# Mutating a minibinder against a Flavobacteriaceae DUF4468 protein

The target was a DUF4468 domain-containing protein from Flavobacteriaceae.

Target sequence: MKKLINLFFATIVTISYSQDIPKVEITSEGISSIVVEIEGKTASELYQKTLNWIQQVYKNPDEVLKANIKDEMVRFDGFDKSVWSAKVMGLKSSYDVAYTIEIDFKDGKYRFKWNTREFWVSESSNRAAFTESAFFKKDGSVRNAYVDGKAEYEATINAMNRLLYNYISGKADKKNDDW

Starting binder sequence: MLKKQIKLLKKMIKYMEEGLNPEEVAAALQAEVDPSEEELKDDIAAFVLMPVQIEEVKKRLKELEKKEKQ

Here is the predicted structure of the unmutated complex.
Amino acid sequence: MKKLINLFFATIVTISYSQDIPKVEITSEGISSIVVEIEGKTASELYQKTLNWIQQVYKNPDEVLKANIKDEMVRFDGFDKSVWSAKVMGLKSSYDVAYTIEIDFKDGKYRFKWNTREFWVSESSNRAAFTESAFFKKDGSVRNAYVDGKAEYEATINAMNRLLYNYISGKADKKNDDW
Amino acid sequence: MLKKQIKLLKKMIKYMEEGLNPEEVAAALQAEVDPSEEELKDDIAAFVLMPVQIEEVKKRLKELEKKEKQ
């Protein structure tokens, strides 16, 4: 869906779908972490709901879970295909992403941190020799060839956090109870 | 800009056939570009980040050569 984002970029958050939450941004400094407020939930509740969500999203949840500190933190790995692409001199490449997500819990909030582990050229075994810092020129501006790819990667990261937020807050039907 | 792109792709293919790795190809191409052509220099640098197959470069070259003759 195309956002009506002209006012959002000018001043304030775009009001498009549901309660606004902070968005991850990729800059020359890296991928920002964000703190998401969840009114009325304890760290233990956020932790438990997050574990349940991981089991629904990943086929092998025990395999992806790399750290698990009760009520405090989870860290898990994932891999998505064809996350972002670029075209340079008419030559197109698409990239799969291996990533790590770390989520820290406190009463009323969680912190979401996405870390790139590797980019892989899609439908190949070729690992890219770079991560998202390559999106930027020396002066910190975005390379023209990677403007769209940066936006695509940001959209993927933010979609993941949106799905987690919706699950934790109860704003989406995650289960069919008609059994 | 089309003629310059065609010339660069031809040289890229030549260097790849000679066995140069992507960094060596980019360095050789950068040495041939007028220092004032900032956008083209950035495209060459961005190319090093895109490990593409020589057949894809050849296909793109044929497409550009067709466009030039139209």
């Amino acid at each position: 869906m195309k956002k009506l984002i002209n006012l959002f970029f000018a001043t304030i958050v775009t009001i498009s779908y549901s309660q606004d939450i902070p968005k991850v941004e990729i800059t020359s400094e890296g991928i920002s972490s964000i703190v998401v407020e969840i009114e009325g939930k304890t760290a233990s509740e956020l932790y438990q709901k997050t574990l349940n969500w991981i089991q629904q999203v990943y086929k092998n949840p025990d395999e992806v879970l790399k750290a698990n500190i009760k009520d405090e933190m989870v860290r898990f790995d994932g891999f998505d295909k064809s996350v972002w692409s670029a075209k340079v001199m008419g030559l197109k490449s698409s990239y799969d992403v291996a990533y790590t997500i770390e989520i820290d819990f406190k009463d009323g909030k969680y912190r979401f941190k996405w870390n790139t582990r590797e980019f892989w050229v899609s439908e190949s075994s070729n690992r890219a020799a770079f991560t998202e810092s390559a999106f930027f020129k020396k002066d910190g501006s975005v390379r023209n060839a990677y403007v769209d790819g940066k936006a695509e990667y940001e959209a993927t990261i933010n979609a993941m956090n949106r799905l987690l937020y919706n699950y934790i807050s109860g704003k989406a039907d995650k289960k069919n109870d008609d059994w | 800009m089309l003629k310059k792109q065609i010339k660069l792709l031809k040289k890229m293919i030549k260097y790849m056939e000679e066995g140069l790795n992507p960094e060596e190809v980019a360095a050789a191409l950068q040495a041939e570009v007028d220092p004032s052509e900032e956008e083209l220099k950035d495209d060459i640098a961005a190319f090093v980040l895109m490990p593409v197959q020589i057949e894809e470069v050849k296909k793109r070259l044929k497409e550009l050569e067709k466009k030039e003759k139209q």

All structures and binding outcomes reported here were computed, and none was measured.

## Step 1: leucine 8 to arginine, proline 51 to asparagine

The starting design, the first reference, could not be placed reliably on the target, so its Leu8 (helix 1) and Pro51 (helix 3) had no assignable contacts. Mutating both gave a predicted loss. The variant's placement was also uncertain, leaving the loss unexplained.

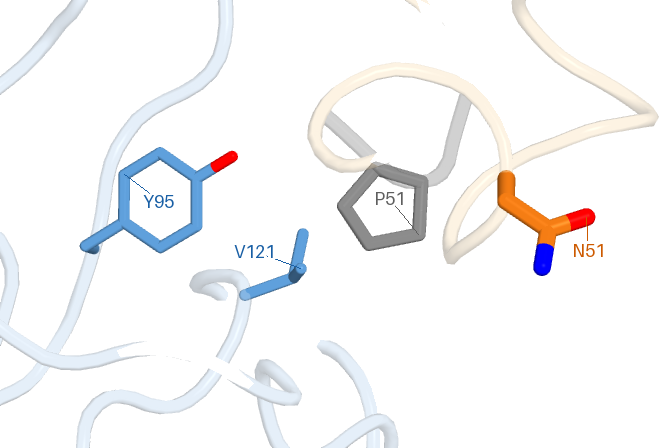
Proline 51 to asparagine, with the old side chain in gray, the new one in orange and target Tyr95 and Val121 in blue. Throughout, dashed lines are the polar contacts of just the one model drawn; the description keeps to bonds found in a majority of the models.

## Step 2: aspartate 42 to glutamate, methionine 50 to phenylalanine

Binder helix 3 received a longer acid and an aromatic ring at sites with no known partners. The variant matched the reference in silico. No dependable binding mode emerged, and neither mutation was kept.

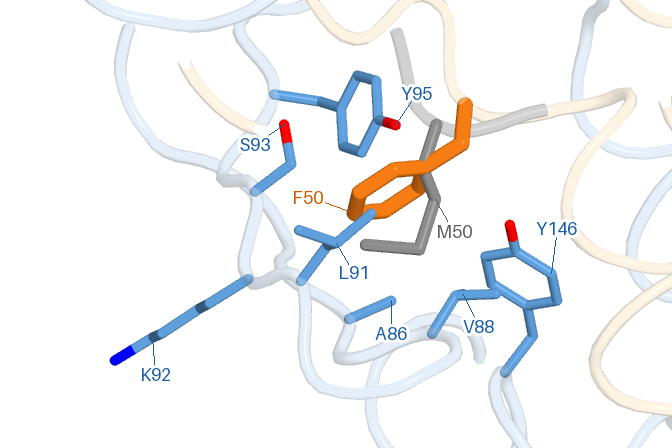
Methionine 50 to phenylalanine, with target Ala86, Val88, Tyr95 and Tyr146.

## Step 3: leucine 9 to glutamate, aspartate 42 to asparagine, alanine 46 to phenylalanine

These mutations added a charge to binder helix 1, while helix 3 lost a charge and gained bulk. The modelled interface deteriorated. Without a reliable placement, the effect could not be traced to any one residue.

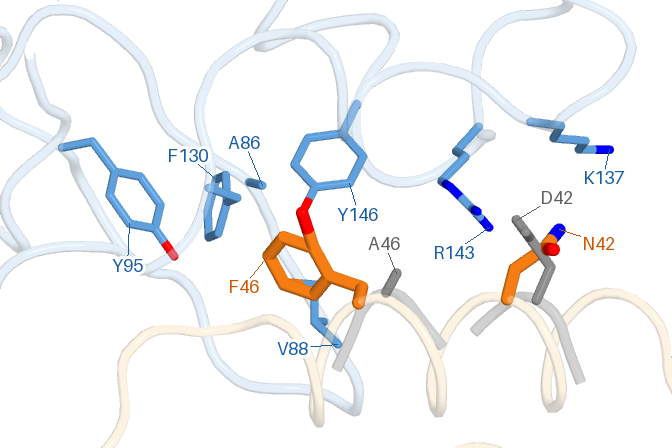
Alanine 46 to phenylalanine and aspartate 42 to asparagine, with target Val88, Phe130, Lys137 and Arg143.

## Step 4: leucine 49 to tryptophan, valine 52 to aspartate

Two aliphatic residues late in binder helix 3 gave way to a large ring and an acid. Predicted binding was essentially unchanged. The contacts remained undefined, and the reference stood.

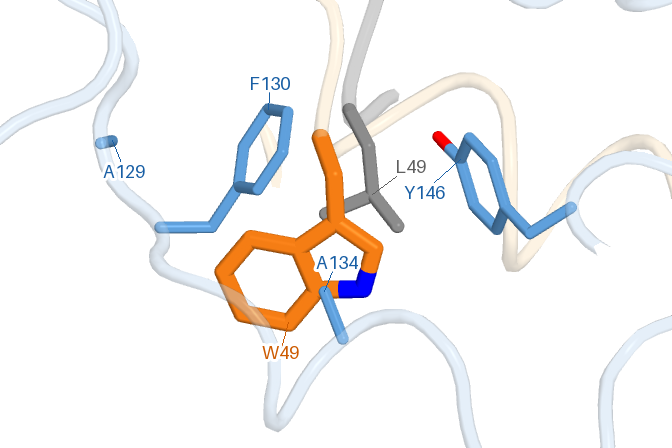
Leucine 49 to tryptophan, with target Ala129, Phe130, Ala134 and Tyr146.

## Step 5: aspartate 42 to glutamine, glutamate 56 to methionine

Two binder acids, in helices 3 and 4, became neutral. The pair was expected to hurt. The lost negative charge may have mattered, but there were no trustworthy contacts to show how.

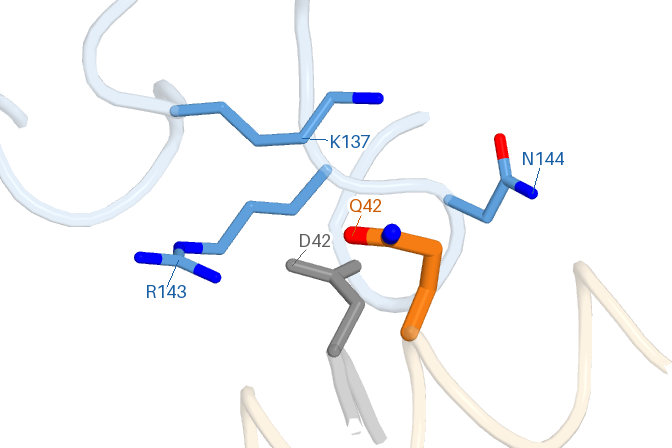
Aspartate 42 to glutamine, with target Lys137, Arg143 and Asn144.

## Step 6: aspartate 42 to asparagine, leucine 49 to proline

Binder helix 3 exchanged an acid for its amide and took on a proline, which restricts the backbone. This variant underperformed in silico. Its position on the target was unresolved, as was the cause.

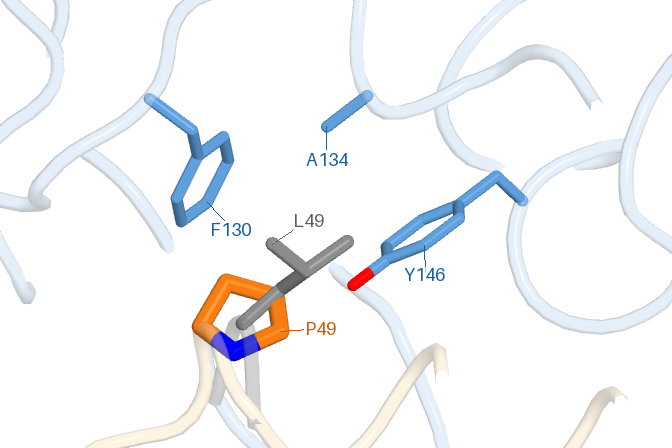
Leucine 49 to proline, with target Phe130, Ala134 and Tyr146.

## Step 7: glutamate 56 to glycine, arginine 60 to glutamine

Two charged residues in binder helix 4, neither with an established partner, became neutral. The prediction stayed level, and the reference was retained.

Contacts could nevertheless be assigned. Binder Gln60 lay against target Gly90 and Leu91 and hydrogen-bonded to the Gly90 backbone, while binder Gly56 grazed Leu91. A defined placement did not by itself bring a predicted gain.

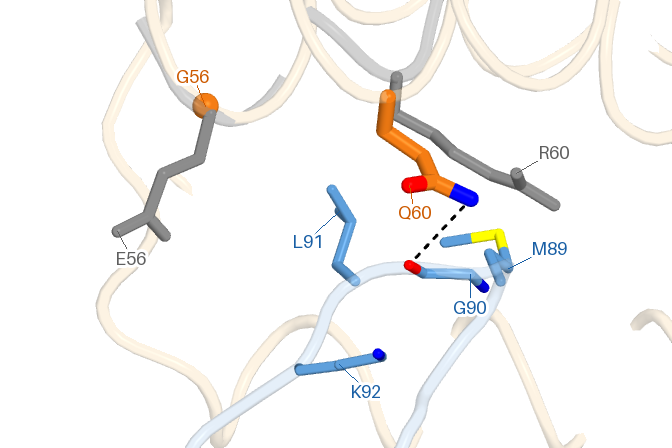
Arginine 60 to glutamine and glutamate 56 to glycine, with target Met89 through Lys92.

## Step 8: alanine 45 to glutamate, leucine 49 to phenylalanine, glutamate 56 to glycine

In the still unplaced reference, helix 3 gained an acid and a ring, and helix 4 lost a side chain. Computed binding hardly moved, and the mutations were dropped.

Binder Glu45 formed a salt bridge with target Arg143, Phe49 rested on target Phe130 and Ala134, and Gly56 brushed target Leu91. These chemically reasonable pairings did not explain the flat result.

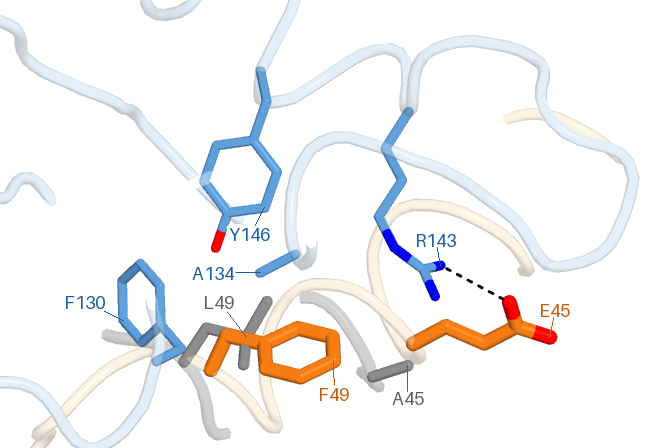
Leucine 49 to phenylalanine and alanine 45 to glutamate, with target Phe130, Ala134 and Arg143.

## Step 9: glutamate 56 to lysine, arginine 60 to asparagine

One charge in binder helix 4 was reversed and another removed. Neither a gain nor a loss was predicted. Unlike the step 7 variant at the same positions, this one had no reliable orientation.

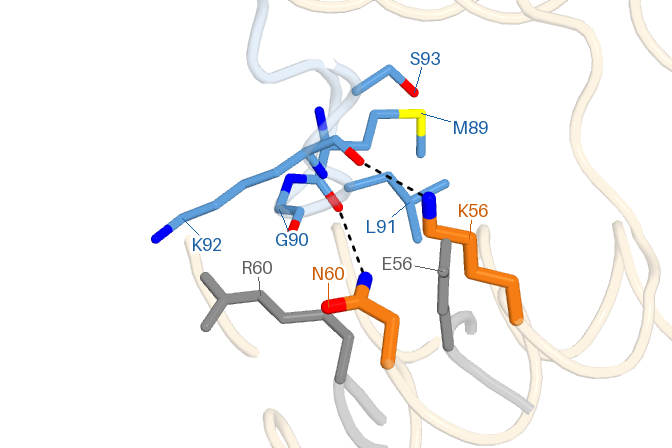
Arginine 60 to asparagine and glutamate 56 to lysine, with target Met89 through Ser93.

## Step 10: leucine 9 to valine, leucine 49 to aspartate

One binder leucine, in helix 1, was shortened, and another, in helix 3, became acidic. The variant performed like the reference in silico and yielded no interpretable contacts.

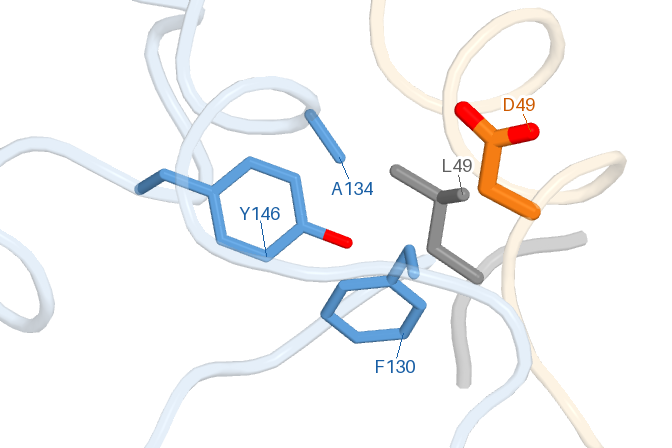
Leucine 49 to aspartate, with target Phe130, Ala134 and Tyr146.

## Step 11: aspartate 42 to leucine, phenylalanine 47 to tyrosine

In binder helix 3, an acid became hydrophobic and a ring gained a hydroxyl. A predicted loss followed, again without a settled placement. Every variant so far that neutralized position 42 had fared worse, suggesting that its charge mattered, although each carried other mutations.

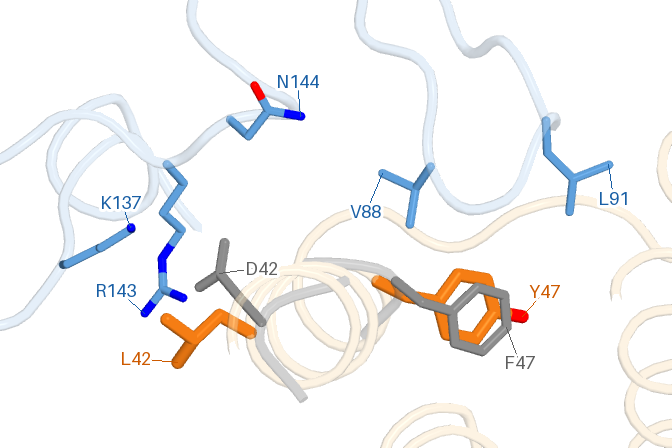
Aspartate 42 to leucine and phenylalanine 47 to tyrosine, with target Val88, Leu91, Lys137 and Arg143.

## Step 12: leucine 8 to methionine, aspartate 43 to glutamate

Binder Leu8 (helix 1) and Asp43 (helix 3), both without defined contacts, were replaced conservatively. The modelled interface improved, and the variant became the reference.

Binder Glu43 packed against target Val88 and Met89 and hydrogen-bonded to the Met89 backbone, whereas binder Met8 made no consistent target contact. Glutamate's extra methylene plausibly supplied the reach, but the two mutations were not tested separately.

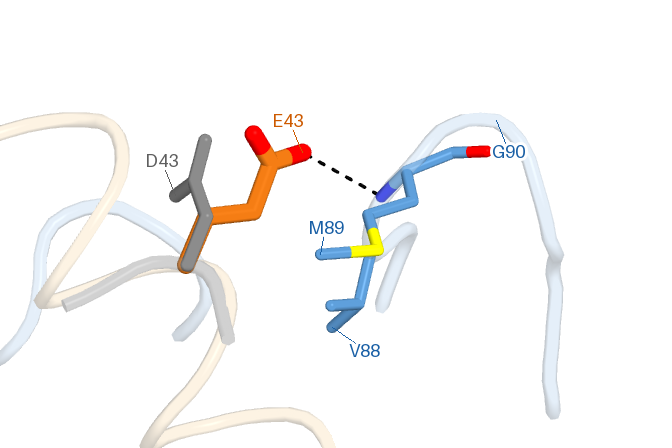
Aspartate 43 to glutamate, with target Val88, Met89 and Gly90.

## Step 13: isoleucine 44 to asparagine, valine 57 to phenylalanine

Binder Ile44 (helix 3) had rested on target Met89, and Val57 (helix 4) had lightly touched target Leu91. Replacing them caused a large predicted loss, and the binder could no longer be placed reliably. A polar amide may have suited the methionine poorly, or the larger ring may have disturbed helix packing.

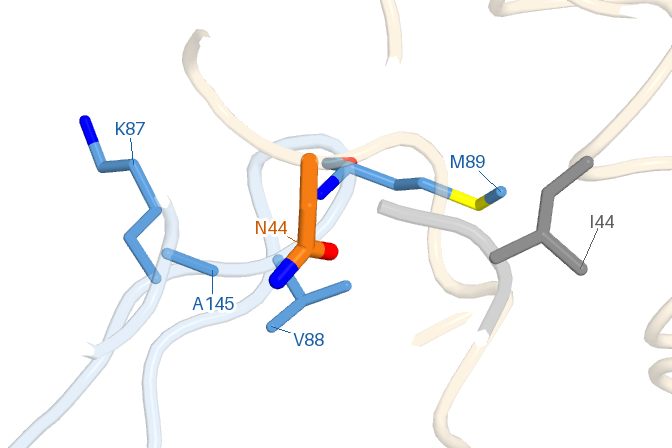
Isoleucine 44 to asparagine, with the variant laid onto the earlier pose and target Lys87, Val88, Met89 and Ala145 shown.

## Step 14: leucine 49 to proline, arginine 60 to histidine

Binder Leu49 had contacted target Phe130, Ala134 and Tyr146, with a backbone hydrogen bond to Tyr95. Binder Arg60 had lain against target Gly90 and Leu91. The mutations were neutral in silico and were not kept.

Binder His60 preserved that packing and hydrogen-bonded to the backbone of target Met89 and Leu91, but Pro49 only skimmed target Ala129 and Phe130. Other contacts were redistributed, mainly around target Met89, so gains and losses may have cancelled.

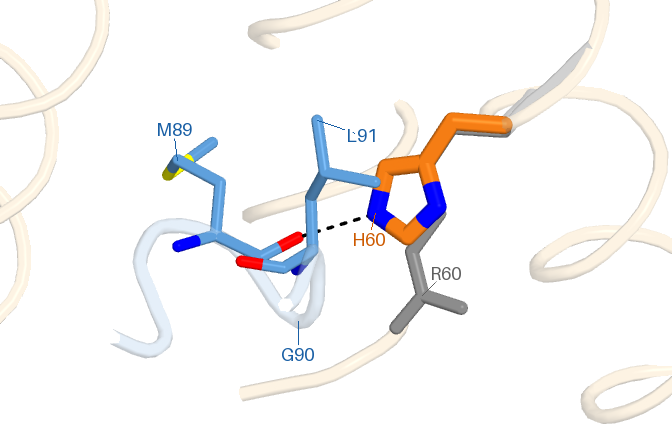
Arginine 60 to histidine, with the old binder laid onto the new pose and target Met89, Gly90 and Leu91 shown.

## Step 15: aspartate 42 to glutamate, alanine 45 to glutamate, arginine 60 to phenylalanine

Binder Asp42 had packed against target Lys137 and Arg143 and formed a salt bridge with the latter, which binder Ala45 scarcely reached. Arg60 had covered target Gly90 and Leu91. Together the mutations were expected to help, and all three entered the reference.

Binder Glu42 and Glu45 both formed salt bridges with target Arg143, and Phe60 kept the arginine's packing partners. Elsewhere, binder Phe47 gained contact with target Val88 and Leu91, and Gln5 replaced Glu43 in bonding to the target Met89 backbone. An extra acid beside a basic patch and a nonpolar ring beside a leucine were both plausible contributors.

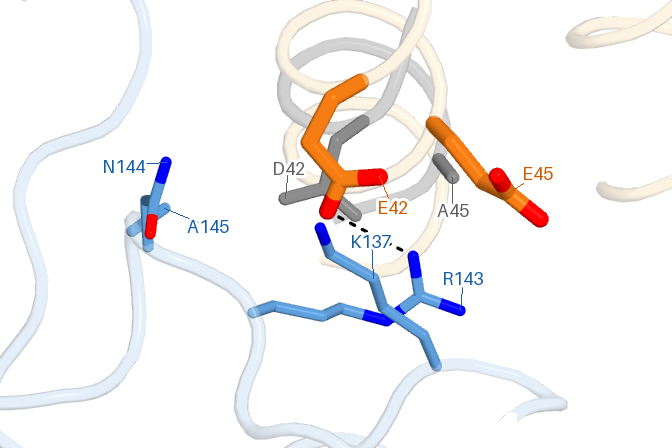
Aspartate 42 to glutamate and alanine 45 to glutamate, with target Lys137, Arg143 and Asn144.

## Step 16: leucine 49 to proline, proline 51 to glycine

In the updated reference, binder Leu49 leaned on target Arg143, and Pro51 on target Tyr95, Ala128 and Phe130. Moving the proline earlier in helix 3 produced a large predicted gain, and both mutations were carried forward.

Binder Pro49 sat against target Phe130, Ala134 and Tyr146, and the Gly51 backbone hydrogen-bonded to target Asn126. Binder Glu42 added a salt bridge to target Lys137 and a hydrogen bond to Asn144, although binder Phe47 lost its recent contacts.

Proline 49 had brought no predicted gain in steps 6 and 14, where Pro51 remained. A flexible glycine may have let it settle against the aromatic patch, though the step 15 mutations could also have contributed.

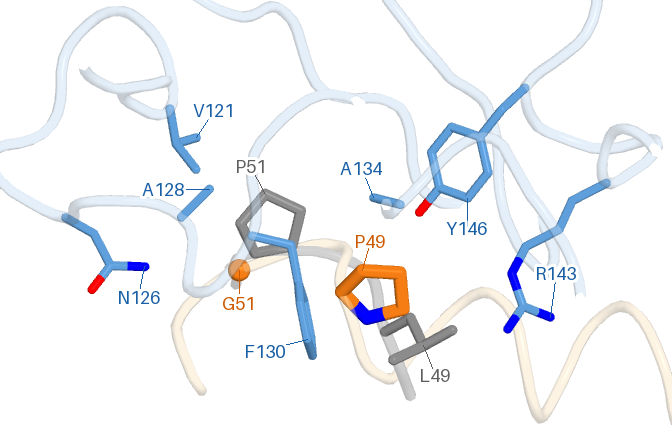
Proline 51 to glycine and leucine 49 to proline, with target Asn126, Phe130, Ala134 and Tyr146.

## Step 17: glutamate 43 to valine, isoleucine 44 to methionine, glutamine 53 to threonine

Binder Glu43 had packed against target Met89 and was again bonded to its backbone, while Ile44 touched it only marginally. Gln53, in a binder loop, had contacted target Asn126. The modelled interface deteriorated sharply, and no reliable placement survived. Valine's side chain cannot hydrogen-bond and suits helices less well than glutamate's, a possible cause that this triple mutation did not isolate.

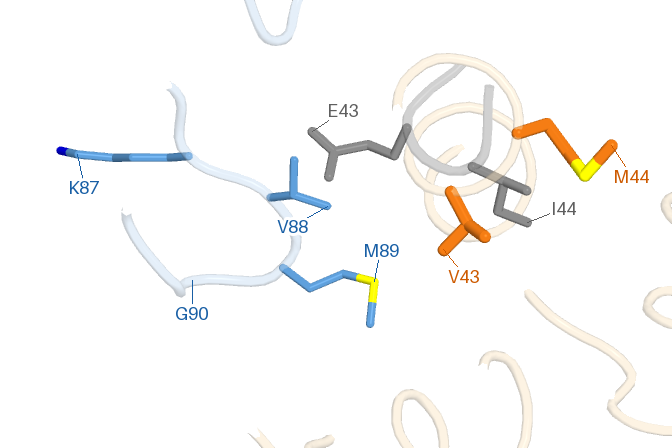
Glutamate 43 to valine and isoleucine 44 to methionine, with target Lys87 through Gly90.

## Step 18: glutamine 5 to phenylalanine, methionine 8 to leucine

In binder helix 1, Gln5 had hydrogen-bonded to the backbone of target Met89, a residue that Met8 only grazed. The variant outperformed the reference in silico and replaced it.

The binder shifted, with Phe5 lying against target Val88 and Met89 and the restored Leu8 making no persistent target contact. Binder Met1 and Leu2 reached target Met89, and Glu42 gained a bond to the target Asn144 backbone, while binder Met12, Ala46 and Phe47 each gave up some packing. Hydrophobic cover may have outweighed the lost Gln5 hydrogen bond, though the shift and the paired mutation made attribution uncertain.

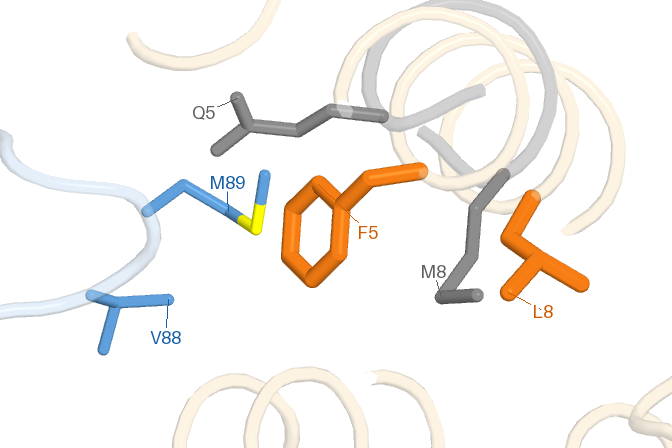
Glutamine 5 to phenylalanine and methionine 8 to leucine, with the old binder laid onto the new pose and target Val88 and Met89 shown.

## What the predictions favored

The step 18 design was the best overall, far outperforming the start in silico with a confidently modelled interface. It differed from the start by Phe5, Glu42, Glu43, Glu45, Pro49, Gly51 and Phe60.

Final binder sequence: MLKKFIKLLKKMIKYMEEGLNPEEVAAALQAEVDPSEEELKEEIEAFVPMGVQIEEVKKFLKELEKKEKQ

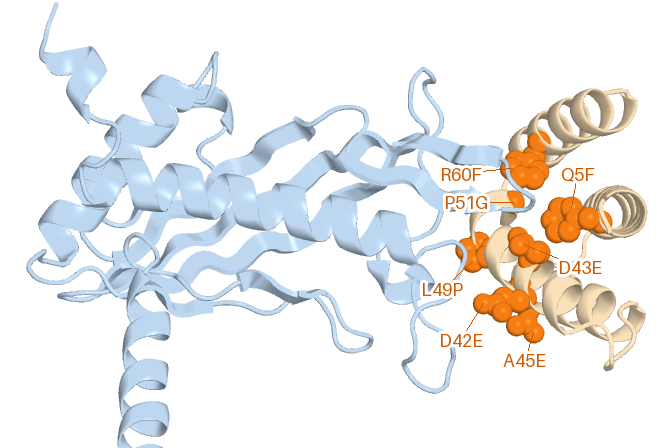
The final complex, with the target in pale blue, the binder in pale orange and side chains that differ from the start as orange spheres.

The predictions favored hydrophobic cover for target Val88, Met89 and Leu91, supplied by binder Met1, Leu2, Phe5, Phe47, Phe60 and Leu64. Long polar side chains, binder Glu43 and Lys67, complemented it by bonding to the target Met89 backbone.

At the target's basic patch they favored acids, with binder Glu42 engaging target Lys137 and Asn144, and Glu45 pairing with target Arg143. Nonpolar binder Pro49, Met50 and Val52 covered the surface around target Phe130, with Gly51 alongside, and polar Gln53 and Glu56 bonded to the target Arg127 backbone and Asn126, respectively.

The changes to avoid, all inferred from combined mutations, were neutralizing binder position 42, placing valine at 43, and pairing a polar residue at 44 with a bulky one at 57. Proline at 49 was favored only when glycine replaced the proline at 51.